The target is the MqsR toxin from Halanaerobium.

Target sequence: MASANKLEINNFLSRMREVIGKINGFHFVDREKNLNSLYKHGLKIDIAKFYIETLEVKDYWKGPEPDDKEFNNYDWWFFAREINTALGNTLFYIKLRIETRGREQVICLSFHEADYPIDFPYK

Starting minibinder: QPPPTLAEQRKRLRALRQDVARLQRLKAADPKSAAYLELRPAIDDAFAYYDYQTGGDGDDDVARGVRALKAEFKRRFLQ

This is the structural model for those sequences.
């Protein structure tokens, strides 16, 4: 069951594209899982940014979901898409948030191979 | 983005401990369940986000607790 309708997803994607295009509007979290996946597939962060910028409703998996149940209003949005890499066509899991406290940024917490099949409510 | 206060970090650590305990119960009940398989990467992400917010290099008791819990989580669930 989808957590968002197509209008909500399109609103998120529109806002995400606006923010990510600004100077310092994008932060790719340099956790090992992300960096190892980029390295394995011959990708660079600017290529990952391109695949994030071109996400569509059909790539939506789930969200928005709060990060913490008790106190905060952080919303994570979850997407996945197939990307043709040096190792072939591979499904990548992408987890995004727009942070608005202080400098507005798109945070990419996850950009790596999907570990299991993903259901796409609007594919 | 402003880093979380120590009080917020302590609350985050309590939530992480609860989630890891819940993950263990889900694994014992059925390690192939959707609930188990979905919670596991969610906890992994939550540790990564904590490190992003804090730099991951604190010397206080909360930072040490988060690092110890993350190591336990990786050993028990990601191996």
């Amino acid at each position: 069951m989808a957590s968002a309708n197509k209008l909500e997803i399109n609103n998120f994607l529109s806002r995400m594209r606006e923010v990510i295009g600004k100077i310092n509007g994008f932060h790719f979290v340099d956790r090992e899982k992300n960096l190892n996946s980029l390295y394995k597939h011959g990708l660079k962060i600017d290529i990952a940014k391109f695949y994030i910028e071109t996400l569509e409703v059909k790539d939506y998996w789930k969200g928005p979901e709060p990060d913490d149940k008790e106190f905060n209003n952080y919303d994570w949005w979850f997407f996945a898409r197939e990307i043709n890499t040096a190792l072939g066509n591979t499904l990548f899991y992408i987890k995004l948030r727009i942070e608005t406290r202080g400098r507005e940024q798109v945070i990419c917490l996850s950009f790596h191979e999907a570990d299991y099949p993903i259901d796409f409510p609007y594919k | 983005q402003p880093p979380p206060t120590l009080a917020e970090q302590r609350k985050r650590l309590r939530a992480l401990r609860q989630d890891v305990a819940r993950l263990q119960r889900l694994k014992a009940a059925d390690p192939k369940s959707a609930a188990y398989l979905e919670l596991r990467p969610a906890i992994d992400d939550a540790f990564a986000y904590y490190d992003y917010q804090t730099g991951g290099d604190g010397d206080d008791d909360v930072a040490r607790g988060v690092r110890a819990l993350k190591a336990e989580f990786k050993r028990r669930f990601l191996q």

All structures and binding effects here came from computation, and none was measured.

The first mutant carried Q18R, at a helix 1 position with no stable target contact. It was predicted to keep roughly the affinity of the starting design, which remained the parent sequence. The arginine found no lasting partner either.

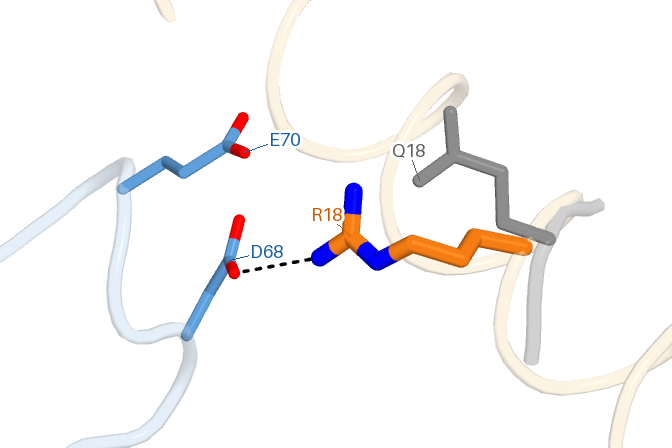
Q18R near target D68 and E70, with the old side chain gray, the new one orange and target residues blue. Only one of the repeated predictions is pictured each time, with dashes for its possible hydrogen bonds; the text follows the consensus of the predictions, so the two can differ.

Next came R12A in helix 1 with P41Q in helix 2, replacing residues that had no consistent hold on the target. With both swapped in, the design ended up a stronger predicted binder and became the parent sequence. A12 grazed target K69, and Q41 rested against target Y93. Binder E38 also reached target Y116 and binder D44 gained a salt bridge to target K33, while binder Q1 left target E99. Better seating of helix 2 may explain the gain, though neither mutation was tested alone.

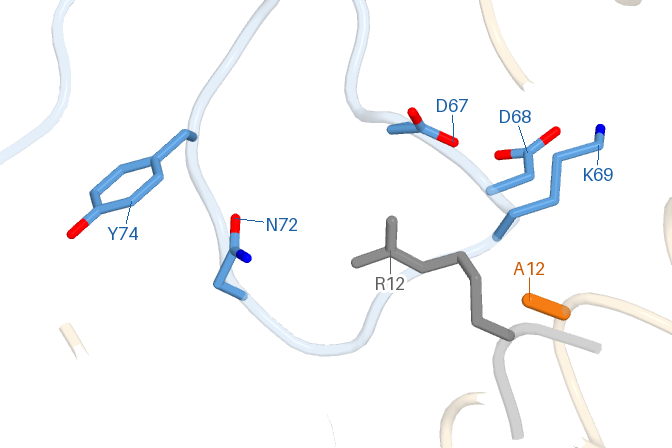
R12A with target D67, D68, K69, N72 and Y74.

E38L and D45T removed two helix 2 carboxylates. E38 had lain against target W61 and Y116 and paired with K62. D45 had salt-bridged target R31 and K95, hydrogen-bonded to Y93 and S110, and touched L109. Bearing both mutations, the binder was predicted to bind far less strongly, and the pair was dropped. It could not be placed reliably on the target, but lost charge pairing was a likely cause.

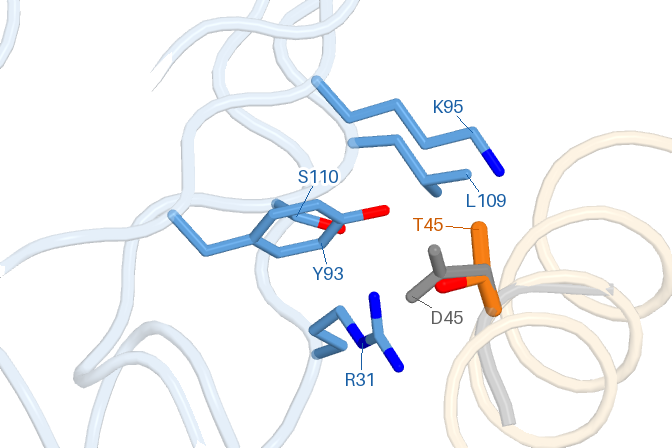
D45T laid onto the earlier pose, with target R31, Y93, K95 and S110.

R40H and D44Q also sat in helix 2. R40 had only brushed target D115, whereas D44 had salt bridges to target R31 and K33 and a backbone hydrogen bond with R31. In the model, this mutant engaged the target far less strongly than the parent sequence did. H40 held nothing steadily, Q44 merely skimmed the two basic residues, and binder Y49 lost its hydrogen bond to target E99. A neutral amide probably could not replace the charge at 44.

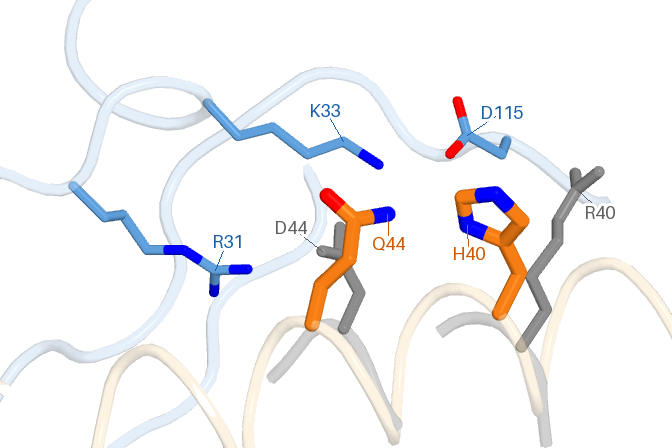
R40H and D44Q with target R31, K33 and D115.

Q18R was then tried on the A12/Q41 background, where Q18 still lacked a regular partner. The mutant was predicted to gain affinity and became the parent sequence. R18 made no persistent contact, so the contacts did not explain the gain.

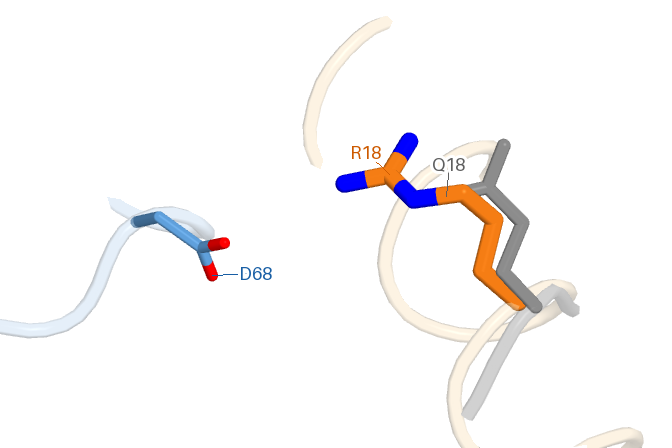
Q18R beside target D68.

A12G removed a helix 1 methyl group that had lightly touched target K69. With glycine swapped in, the design ended up a weaker predicted binder. G12 just reached target F71, and contacts appeared elsewhere, including a hydrogen bond from binder Q41 to target K33. Glycine's low helix propensity may have outweighed these.

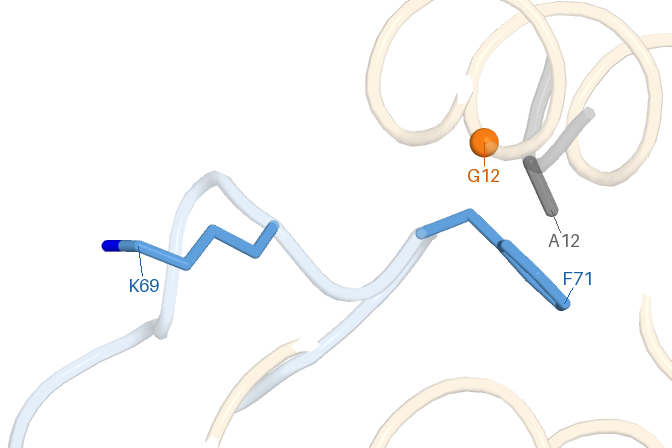
A12G with target K69 and F71.

D45I replaced the aspartate that linked helix 2 to target R31, K95, Y93 and S110. Bearing this mutation alone, the binder was computed to bind far less strongly, and no trustworthy binding geometry emerged. Like the earlier threonine, isoleucine is uncharged and beta-branched, probably a poor match for this basic, polar patch.

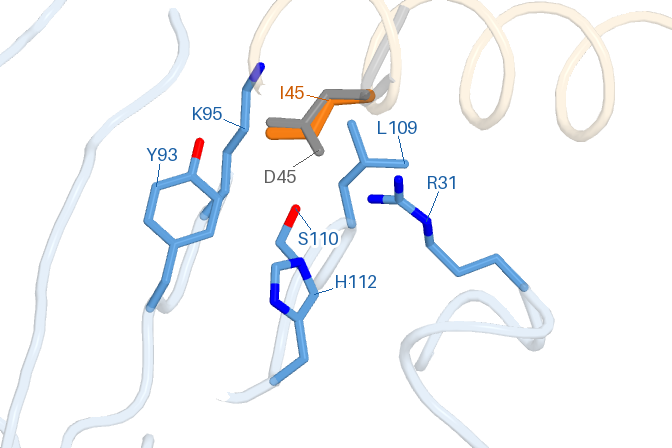
D45I laid onto the earlier pose, with target R31, Y93, K95 and S110.

E8W changed a helix 1 glutamate that had leaned on target F71. The modelled mutant engaged the target less strongly than the parent sequence did. W8 settled against target E70 instead. Binder Q53 gained a hydrogen bond to target R101, but binder D19 lost its salt bridge to target K69, and binder Y49 left target E70. The bulky indole may have disturbed the fit along this target loop.

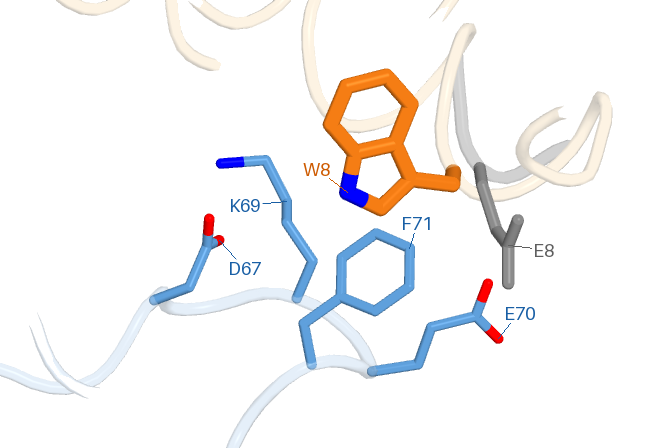
E8W with target D67, K69, E70 and F71.

E8D shortened that same side chain, and was paired with R18K, where the arginine had no fixed partner. The mutant was predicted to lose affinity. D8 still touched target F71, K18 stayed free, and binder D45 added packing with target L109. With both charges preserved, the contacts offered no clear cause, though aspartate does favor helices less than glutamate.

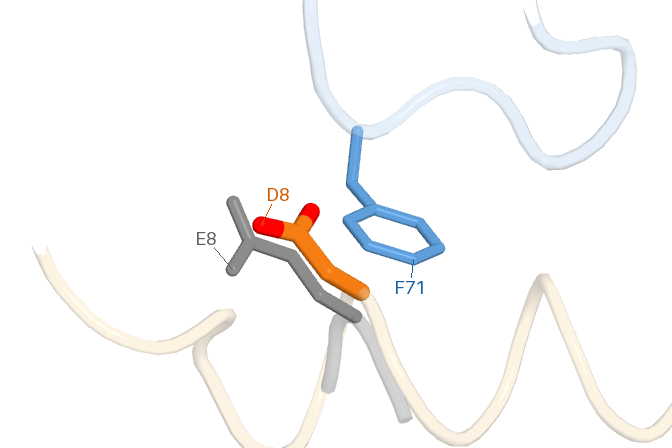
E8D beside target F71.

P4I altered a proline in the binder's N-terminal loop that had no sustained target contact. With isoleucine in place, the design came out a weaker binder in the prediction. I4 made no lasting contact either, so a role for proline's rigidity was only a guess.

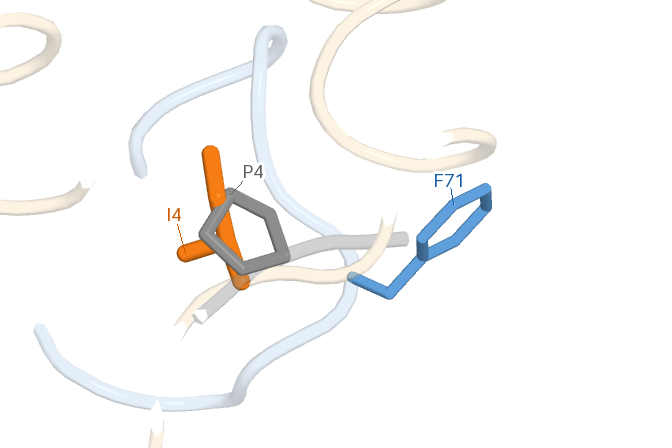
P4I near target F71.

Y49N replaced a helix 2 tyrosine that had nestled against target E70, W76 and L109 and hydrogen-bonded to R97 and E99. Bearing asparagine, the binder had about the same predicted strength, and the parent sequence stayed. N49 hydrogen-bonded to target D67 and R97 and still touched L109, while binder A12 met target F71. These contacts may have compensated for the missing ring.

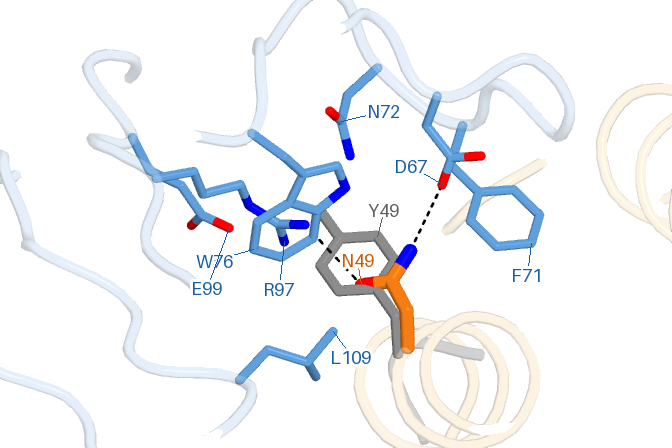
Y49N with target D67, W76, R97, E99 and L109.

R18E reversed the charge of the unpaired arginine, while D44G removed the side chain bridging target R31 and K33. This mutant was computed to engage the target far less strongly than the parent sequence. E18 found no partner, and G44 kept only the backbone hydrogen bond with target R31. As with D44Q, the lost salt bridges were a plausible cause, although both mutants carried a second mutation.

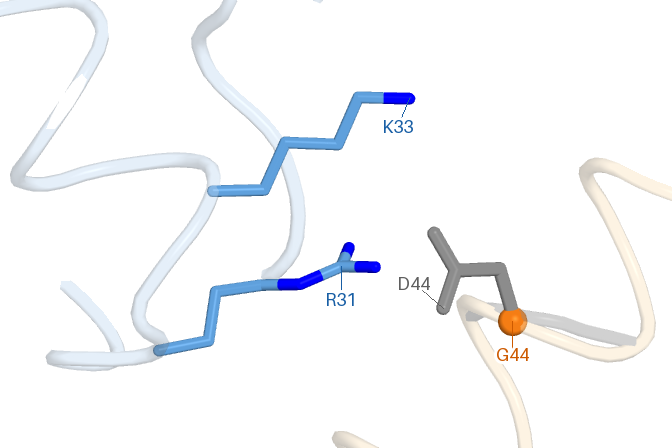
D44G with target R31 and K33.

K11E and Q41D changed a helix 1 lysine at the fringe of target D68 and the glutamine resting on target Y93. The mutant was expected to keep about the same affinity and was not carried forward. E11 lay against target F71. D41 salt-bridged target K33 and both touched and hydrogen-bonded to Y116, but sat near the like charge of target D115. Repulsion there may have offset the gains, which included a salt bridge from binder R40 to that aspartate.

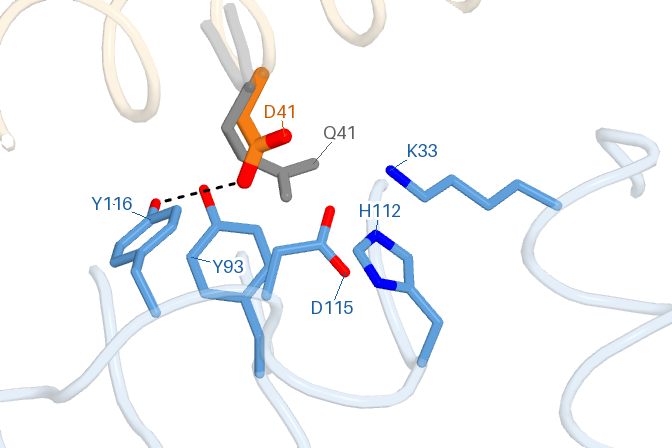
Q41D with target K33, Y93, D115 and Y116.

E8Q and A15L changed helix 1 residues touching target F71 and K69, respectively. With both swapped in, predicted binding ended up much like that of the parent sequence, which was retained. Q8 stayed on target F71, and L15 spanned target D68 and K69. Extra hydrophobic bulk apparently offered little against these charged residues.

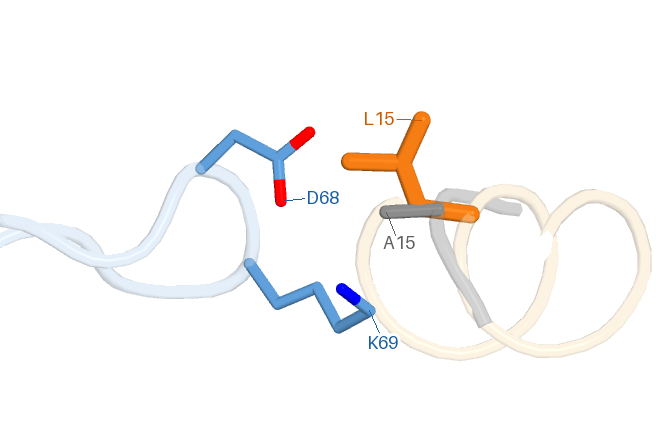
A15L with target D68 and K69.

L37M and Q53L came together in helix 2, where L37 had rested on target Y116 and Q53 had no stable contact. Bearing both, the binder was predicted to bind less strongly. M37 stayed on target Y116 and L53 reached target F71, but binder Y52 came away from target I107. That contact had also vanished in K11E/Q41D without a net penalty, so the cause remained unclear.

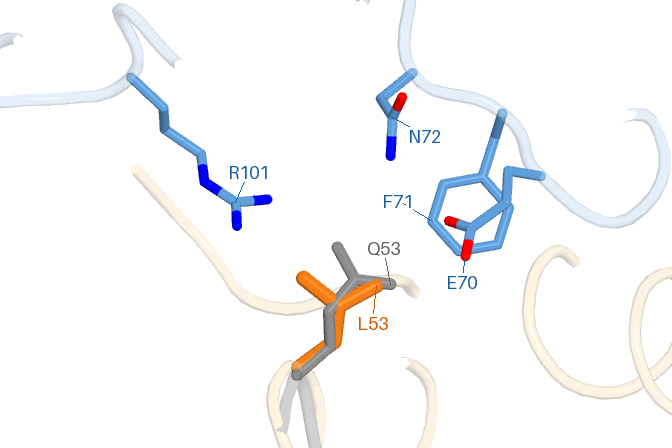
Q53L with target E70, F71, N72 and R101.

A34Q changed a helix 2 alanine with no regular partner, and D45E lengthened the acid held by target R31, K95, Y93 and S110. The modelled mutant engaged the target more strongly than the parent sequence did, and both mutations were kept. Q34 lay against target Y116 and hydrogen-bonded to the backbone of target P117. E45 gave up target R31 but kept the K95 salt bridge and both hydrogen bonds, and packed against target Y93, K95 and L109. Binder D44 lost its bridge to target K33, and binder Y52 left target V29. Either the added reach at 34 or the closer packing at 45 could have supplied the gain.

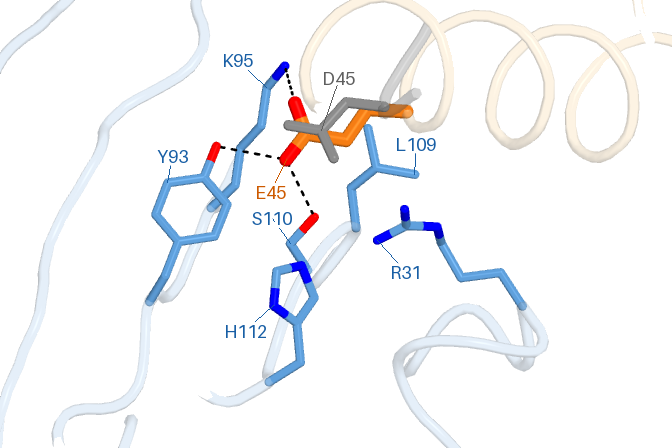
D45E with target R31, Y93, K95, L109 and S110.

The best design overall carried R12A, Q18R, A34Q, P41Q and D45E. It was predicted to bind far better than the start, with a confidently modelled interface.

Final sequence: QPPPTLAEQRKALRALRRDVARLQRLKAADPKSQAYLELRQAIDEAFAYYDYQTGGDGDDDVARGVRALKAEFKRRFLQ

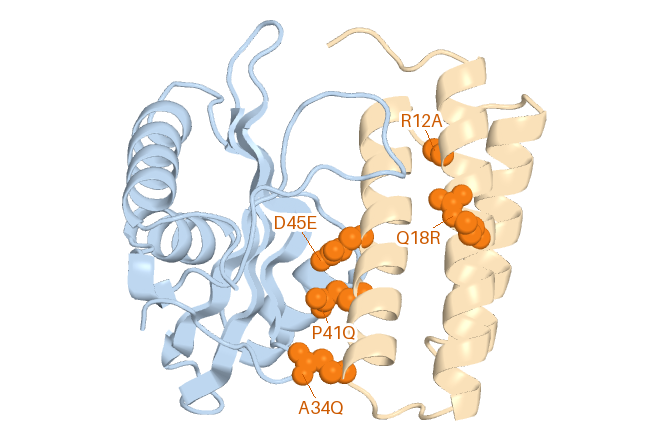
The final complex, with the target pale blue, the binder pale orange and the side chains that differ from the start as orange spheres.

The predictions favored an acidic face on binder helix 2: E45 against target K95, Y93 and S110, D44 against target R31, and E38 against target K62. The evidence was firmest at 45, the only one of these mutated alone. Around them, the best model placed binder Q34, L37 and Q41 on target Y116, and binder Y52 on target H27 and I107. Binder position 49 accepted tyrosine or asparagine, both reaching target R97 and L109.

On helix 1, the predictions favored E8 against target F71, alanine at 12, D19 paired with target K69, and arginine at 18, which salt-bridged target D68 in the final model. They argued against neutral residues at binder position 45 and probably 44, and against tryptophan at 8, glycine at 12 and isoleucine in place of P4.